Researcher: The target is a bacterial molybdopterin synthase sulfur carrier subunit, with this sequence: MPRDLSRLCGKPRASRIQSSHRAEVFQNGDMKITVQLFASLRDAVGARELEIEAPESATPFQIAERLALQFPKLAPHLPSISFAVDGEFVPADVSLQQVKELALLPPVSGG

The starting design is an antibody Fv: VH: QVQLQQSRAELARPGASVKMSCKASGYTSTYLEIQWVKQRPGQALEWIGYIEINTGDTKNNQKFKDKATLTADKSSSTAYMQLSSLTSDDSAVYYCARYIRSSEYWGQGTTLTVSS VL: DIVLTQSPAILSVTPGDSVSLSCRASQSVSAFLHWYQQRSHESPRLLITYATARASGIPSRFSGNGSGTDFTLNINSVETEDFGMYFCQQRVNTPYTFGGGTKLEIK

Predicted starting complex, target first:
């Protein structure tokens, strides 16, 4: 029997229909992450959020770098992007492990 | 404050194998991707591959697929590269490096001399 | 494999001169092009990342431009410590290939 049909076949099926807000950035990914994009980063991608699948070992910077391959206007921002999880800034090079949402923000200084 | 410390210079005979190391220190990350680069005297840099120390995941340049084997020891934060079936073309300086967006850390290089 | 062609191979200049080094890719690398400096007997040092951004601690006399296939490293008013080799590298697809290098030498 499929696990929880409300999650796989019925309940979360809206996420399968929102393909315009989904990016295929990793070849093999076990972790579903919603990437939230702000300000100039939102403009560069043309979306306020994207759903991706990523390996458990993925870092915030790896995610941003892979997105920049699909959305080239994001590439110039890569050196300065800030990352947040649950409203708290996180290092660019720490594996996200079981993170559901990741925010990509322009540099925080300068207000 | 990230440092990459490479093993000392090696002298080897043709047909032998050598294994060199790259020890990472001064970091708190759970992700540590170490890249390996070859440079023959007076020549360009050649990318060999990378290994993620914590998972053992590798990506290898096909040119070096049968020459270089990348491994890691998570507990010591050390990446290893074994070069097999050595020839004089393998005489080079071998670097390890870690890239962090706008910073990059390079080891000091390990010189390999293959001499008959 | 993506081939990076650097020109010129050798650039002879006097300190104070301004120079431009070229890197051309065999196919688009987007902005995933990085520049390195290597002084004699030293490890490579990252100068420019993502085509245009200076790496941490790099003097403002270094700048990069370009996107896609054509990239330039500029050195405004060359200083004596700038002599050495300069390499470009693409990191869009593995293998992350390097260019053949440009040697910047004192005239």

How does it sit on the target?

Modeller: All the structures and binding effects here are predictions, and none is a measurement. H: and L: mark the antibody's heavy and light chains, each numbered sequentially, while target residues have no prefix.

In CDR-H1, H:Ser29 and H:Thr30 hydrogen-bond to the backbone of loop residues Asp93 and Ser95, respectively. H:Tyr31 rests against Thr59 and Gln62 and hydrogen-bonds to the latter. In CDR-H3, H:Arg98 forms a salt bridge with Asp93, while H:Arg101 lies against Phe61 and hydrogen-bonds to the backbone of Leu78, Pro79 and Ile81.

The light chain covers a helical, largely nonpolar surface. L:Phe32 meets Glu65, Ala68 and Leu69, L:Val92 touches Leu69, and L:Ala53 touches Pro79. L:Tyr50 sits against Phe61, Leu78 and Pro79 and hydrogen-bonds to Glu65.

Researcher: What happens with glycine in place of H:Arg98 and serine in place of L:Phe32?

Modeller: The pair is predicted to weaken binding greatly. No reliable pose emerges, so only the old contacts offer clues. Glycine cannot form the salt bridge to Asp93, and serine is too small and polar to replace a ring lying across Glu65, Ala68 and Leu69. Either loss could be responsible, and the starting design stays.

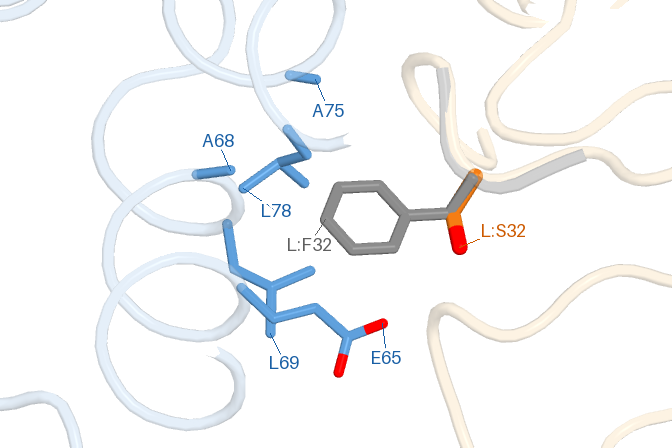
Serine in place of L:Phe32, overlaid on the earlier pose near Glu65, Ala68 and Leu69, with the old side chain gray, the new one orange and target residues blue. Here and below, any dashes link polar atoms that lie close in one sampled model; the text goes by what most predictions agree on, which may be fewer bonds.

Researcher: What about tyrosine in place of L:Ala31, in CDR-L1?

Modeller: That comes out ahead in the prediction. Alanine only grazes Ala75, whereas tyrosine spreads over Pro72, Ala75 and Pro76. Aromatic rings sit well against prolines, which probably explains the gain. Elsewhere, L:Val92 eases away from Leu69, and H:Tyr50 gains a hydrogen bond to the backbone of Pro2. This becomes the best design so far.

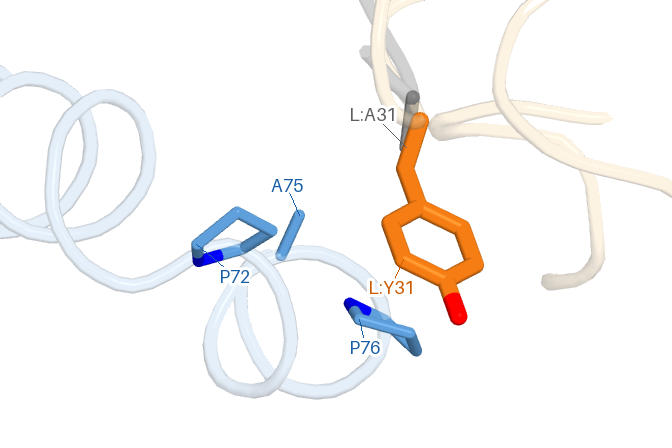
Tyrosine in place of L:Ala31, beside Pro72, Ala75 and Pro76.

Researcher: From there, how do tyrosine in place of H:Arg101 and leucine in place of L:Tyr31 fare?

Modeller: They come out far behind in the prediction, and the variant cannot be placed with confidence. The arginine lies against Phe61, Pro79 and Ala92 while bonding along the target's backbone, a combination tyrosine is unlikely to reproduce. Leucine, meanwhile, removes the flat ring from Pro72, Ala75 and Pro76. Their effects cannot be separated, and neither is kept.

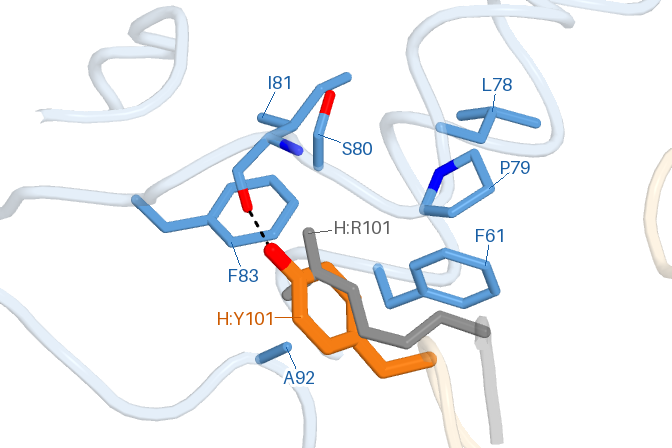
Tyrosine in place of H:Arg101, with Phe61, Leu78, Pro79, Ile81 and Ala92.

Researcher: And lysine in place of H:Arg101?

Modeller: Predicted binding is about unchanged. Lysine still touches Phe61, Pro79 and Ala92 and bonds to the Ile81 backbone. The bonds to Leu78 and Pro79 disappear, as does the one from H:Tyr50 to Pro2, apparently at little cost. A long side chain with a positive, hydrogen-donating tip seems sufficient, though the best design so far keeps arginine.

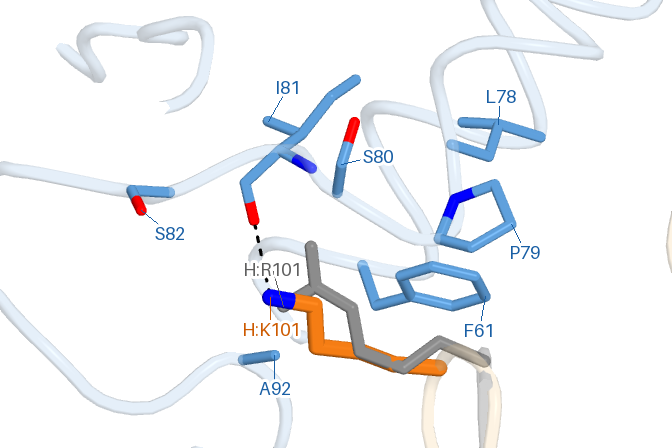
Lysine in place of H:Arg101, among Phe61, Pro79, Ile81 and Ala92.

Researcher: What comes of aspartate in place of H:Arg98 with glutamate in place of L:Tyr31?

Modeller: Together they are predicted to weaken binding severely, and both are dropped. Without a dependable pose, the reasons are inferences. Aspartate would face Asp93 with a like charge where there was a salt bridge, and glutamate would bring a charge to the nonpolar patch of Pro72, Ala75 and Pro76.

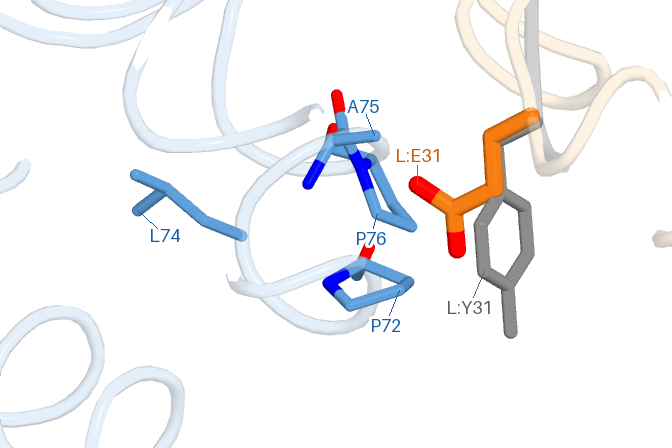
Glutamate in place of L:Tyr31, overlaid on the earlier pose near Pro72, Ala75 and Pro76.

Researcher: How does leucine in place of L:Ala53, in CDR-L2, do?

Modeller: It comes out behind in the prediction. In the best design so far, alanine just brushes Pro79. Leucine reaches both Pro76 and Pro79, but L:Tyr31 loses its contact with Pro76, and the H:Tyr50 bond to Pro2 goes. The larger side chain may compete with a neighbour that is already well placed, and the edit is set aside.

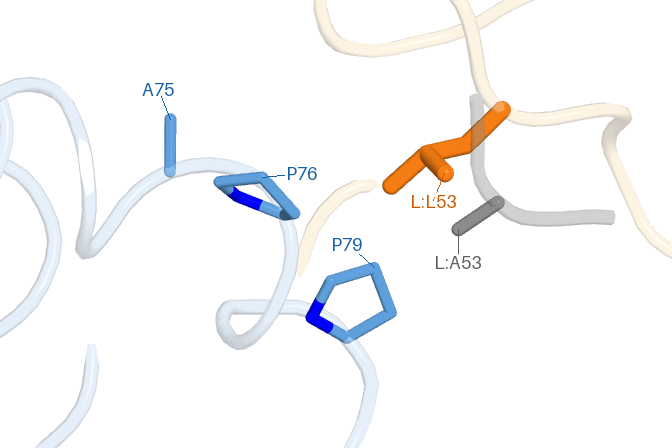
Leucine in place of L:Ala53, next to Ala75, Pro76 and Pro79.

Researcher: Suppose there is leucine in place of H:Ser102 and aspartate in place of L:Tyr96?

Modeller: That variant falls far behind in the prediction and has no trustworthy pose. Beforehand, H:Ser102 in CDR-H3 skims Pro79, and L:Tyr96 in CDR-L3 leans on Arg3. An acid near Arg3 might look attractive, but these positions typically lie close to where the antibody's chains meet, so added bulk or charge could disturb the loops. Neither edit is carried forward.

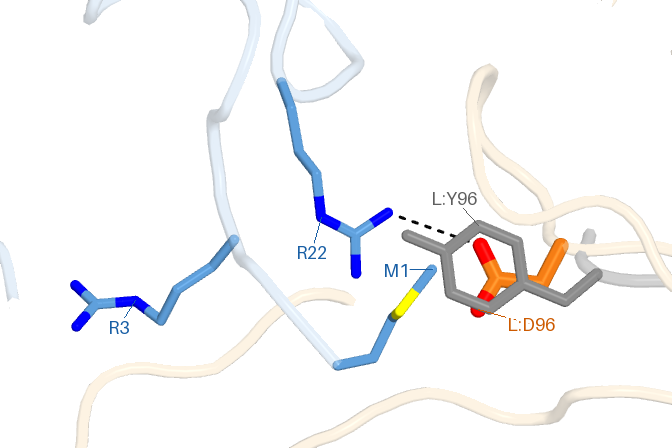
Aspartate in place of L:Tyr96, with Met1, Arg3 and Arg22.

Researcher: What about tyrosine in place of L:Phe32 and asparagine in place of L:Thr49?

Modeller: These are predicted to weaken binding sharply, again leaving the pose unresolved. L:Phe32 rests on Ala68 and Leu69, and the framework residue L:Thr49 only just reaches Pro79. Both edits add polarity beside nonpolar surface, which may be costly, but the contacts do not readily explain so large a drop. Both are discarded.

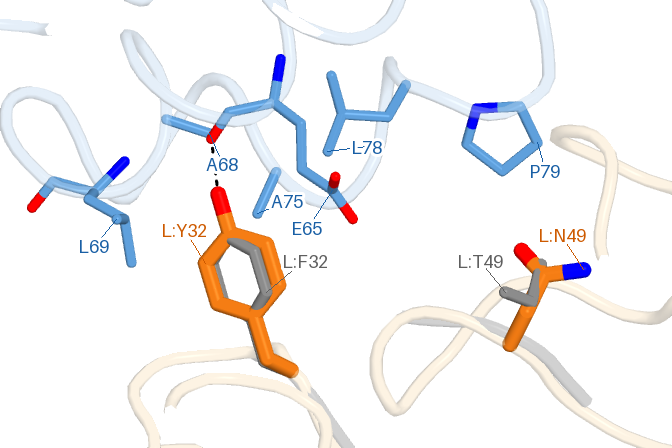
Tyrosine in place of L:Phe32 and asparagine in place of L:Thr49, with Glu65, Ala68, Leu69 and Pro79.

Researcher: And phenylalanine in place of H:Ser29 with glycine in place of H:Ser102?

Modeller: In the prediction, this pair comes out behind. Phenylalanine gives up serine's bond to the Asp93 backbone and finds no lasting contact, while glycine skims Pro79 much as serine does. H:Tyr27 gains a hydrogen bond to Asp93 and H:Tyr99 meets Phe61, but H:Arg101 loses its bonds to Leu78 and Pro79, and H:Tyr50 its bond to Pro2. The missing H:Ser29 bond or a looser CDR-H3 could be the cause. Both serines stay.

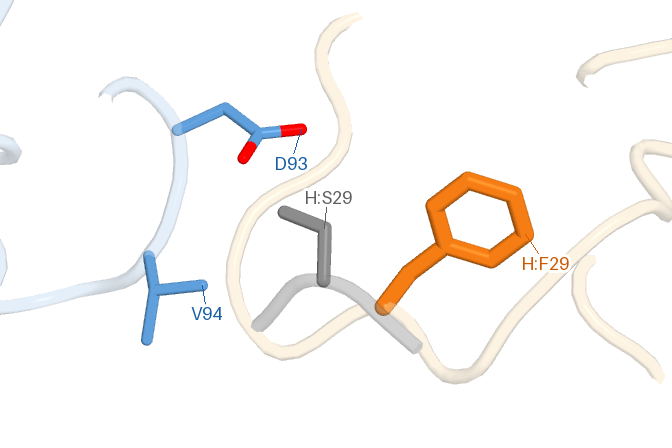
Phenylalanine in place of H:Ser29, near Asp93 and Val94.

Researcher: How about leucine in place of H:Tyr31 and isoleucine in place of H:Arg101?

Modeller: The combination is predicted to weaken binding by a wide margin. Leucine only grazes Thr59, Gln62 and Asp93, without tyrosine's hydrogen bond to Gln62. Isoleucine keeps the contacts with Phe61, Pro79 and Ala92 but makes none of arginine's backbone bonds. H:Ser29 and H:Arg98 also lose their links to Asp93, and H:Tyr50 its link to Pro2. The heavy chain's polar contacts may therefore support one another. Neither edit is retained.

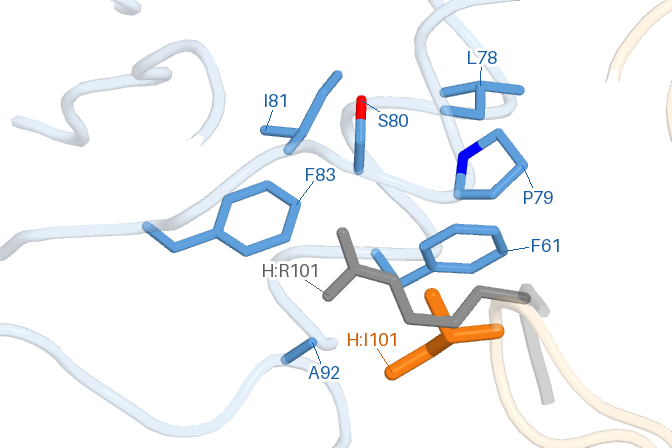
Isoleucine in place of H:Arg101, with Phe61, Pro79, Ile81 and Ala92.

Researcher: What does asparagine in place of L:Ser30, in CDR-L1, do?

Modeller: It is predicted to weaken binding. Asparagine presses against Pro72, which serine hardly reaches, but the pose shifts and the H:Tyr50 bond to Pro2 is lost. The local gain may come at the expense of the overall fit, and serine remains.

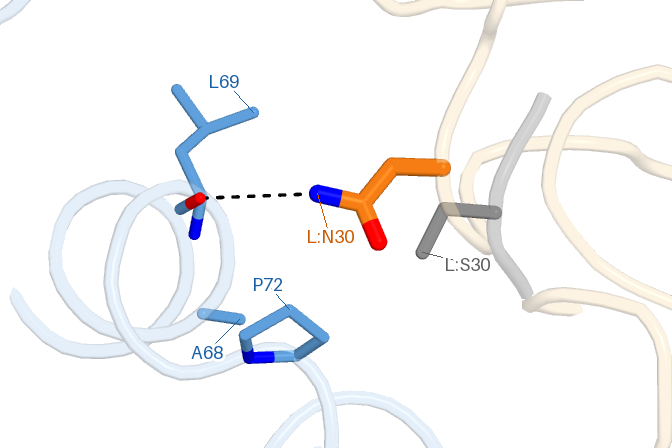
Asparagine in place of L:Ser30, beside Ala68, Leu69 and Pro72.

Researcher: And methionine in place of H:Arg101?

Modeller: Methionine comes out behind in the prediction, so arginine stays. It preserves the contacts with Phe61, Pro79 and Ala92 but makes no backbone hydrogen bonds. The H:Tyr50 bond to Pro2 also goes, as it does with lysine. Since lysine holds level and methionine does not, the positive charge, the bond to Ile81, or both appear to matter.

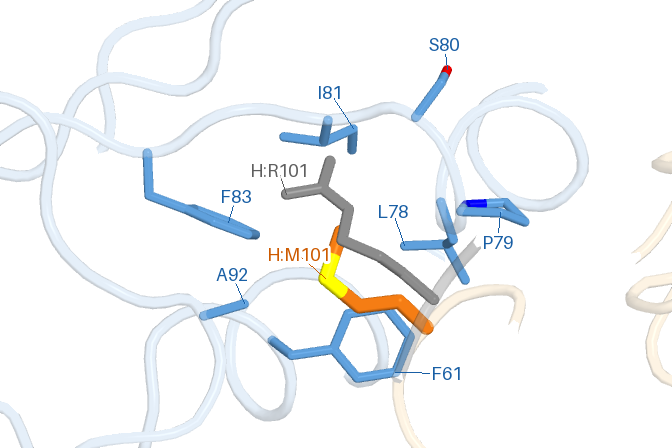
Methionine in place of H:Arg101, among Phe61, Leu78, Pro79, Ile81 and Ala92.

Researcher: In CDR-L3, what follows from tyrosine in place of L:Arg91 and lysine in place of L:Asn93?

Modeller: The prediction puts that variant far behind, and it is dropped. Arginine lightly touches Arg3, whereas tyrosine settles against Pro2, and H:Tyr50 loses its bond there. Neither L:Asn93 nor the lysine has a stable target contact. These small changes do not explain the size of the loss.

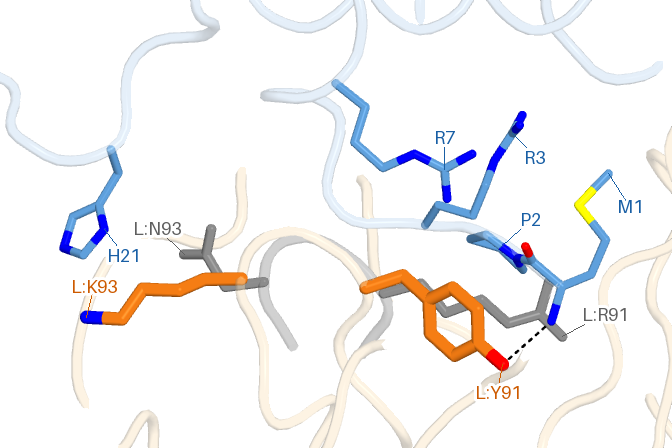
Tyrosine in place of L:Arg91 and lysine in place of L:Asn93, with Met1, Pro2 and Arg3.

Researcher: What about valine in place of both L:Thr52 and L:Ala53?

Modeller: This is predicted to strengthen binding. The old residues make only glancing contact, threonine with Pro76 and alanine with Pro79. Now L:Val52 rests on Pro76 and L:Val53 on both prolines, although the H:Tyr50 bond to Pro2 is lost. L:Tyr31 keeps its contact with Pro76, unlike in the L:Leu53 variant, suggesting that compact nonpolar side chains fit without crowding. Neither valine can be credited alone, and both enter the best design so far.

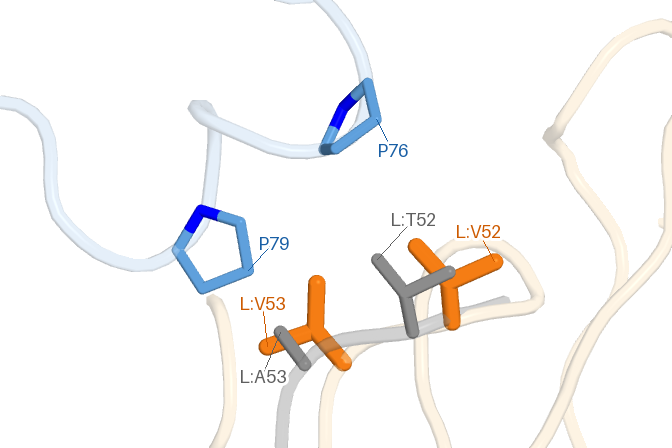
Valine in place of both L:Thr52 and L:Ala53, next to Pro76 and Pro79.

Researcher: On that design, how do phenylalanine in place of H:Tyr99 and isoleucine in place of L:Val92 fare?

Modeller: They come out ahead in the prediction, and both are kept. In CDR-H3, tyrosine touches Met1, while phenylalanine has no persistent target contact. In CDR-L3, valine merely brushes Leu5 and Leu69, while the longer isoleucine sits against Leu69. That closer nonpolar fit is a plausible reason, but removing the tyrosine hydroxyl could also contribute.

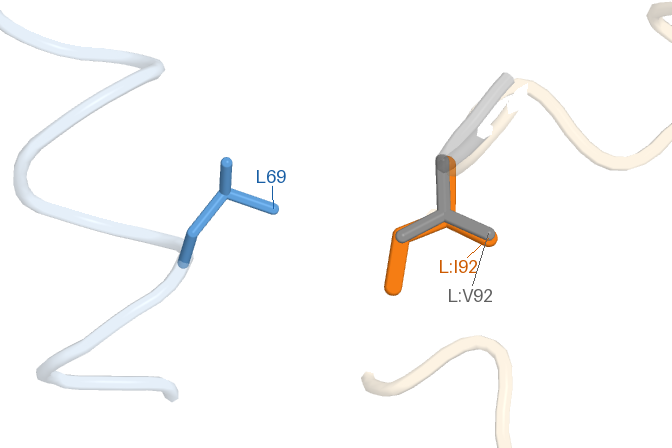
Isoleucine in place of L:Val92, beside Leu69.

Researcher: Which design is best overall?

Modeller: The one with that pair added: VH: QVQLQQSRAELARPGASVKMSCKASGYTSTYLEIQWVKQRPGQALEWIGYIEINTGDTKNNQKFKDKATLTADKSSSTAYMQLSSLTSDDSAVYYCARFIRSSEYWGQGTTLTVSS VL: DIVLTQSPAILSVTPGDSVSLSCRASQSVSYFLHWYQQRSHESPRLLITYAVVRASGIPSRFSGNGSGTDFTLNINSVETEDFGMYFCQQRINTPYTFGGGTKLEIK

It differs from the start by L:Tyr31, L:Val52, L:Val53, L:Ile92 and H:Phe99. It comes out far ahead of the starting design in the prediction, and its interface is modelled with confidence.

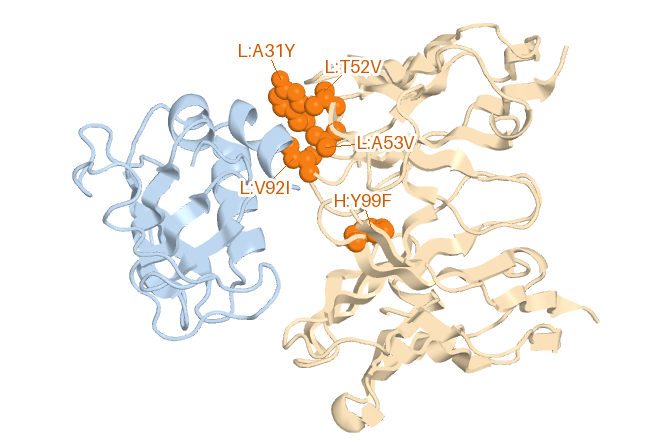
The whole final complex, with the target pale blue, the binder pale orange and side chains that differ from the start as orange spheres.

Researcher: So what does this target want from a binder?

Modeller: The predictions favor polar anchors on the heavy chain and close nonpolar cover from the light chain. The clearest preference is at H:Arg101, for a long, positive side chain that lies against Phe61 and bonds to the backbone at Ile81. Lysine serves about equally well. The favored design also keeps H:Arg98 opposite Asp93, small hydrogen-bonding residues at H:Ser29 and H:Thr30, and H:Tyr31 at Gln62, though no variant isolates their contributions.

On the light chain, the predictions favor the aromatic L:Tyr31 over Pro72, Ala75 and Pro76, alongside the retained rings of L:Phe32 and L:Tyr50. Paired edits support compact, branched side chains at L:Val52 and L:Val53 against Pro76 and Pro79, and at L:Ile92 against Leu69.

They argue against a purely nonpolar replacement for H:Arg101 and, with less certainty about the individual edits, against acids facing Asp93 or the proline patch and against disturbing L:Arg91 or L:Tyr96. They also disfavor extra bulk that gains a contact while displacing a neighbour or shifting the pose, as with L:Leu53 and L:Asn30.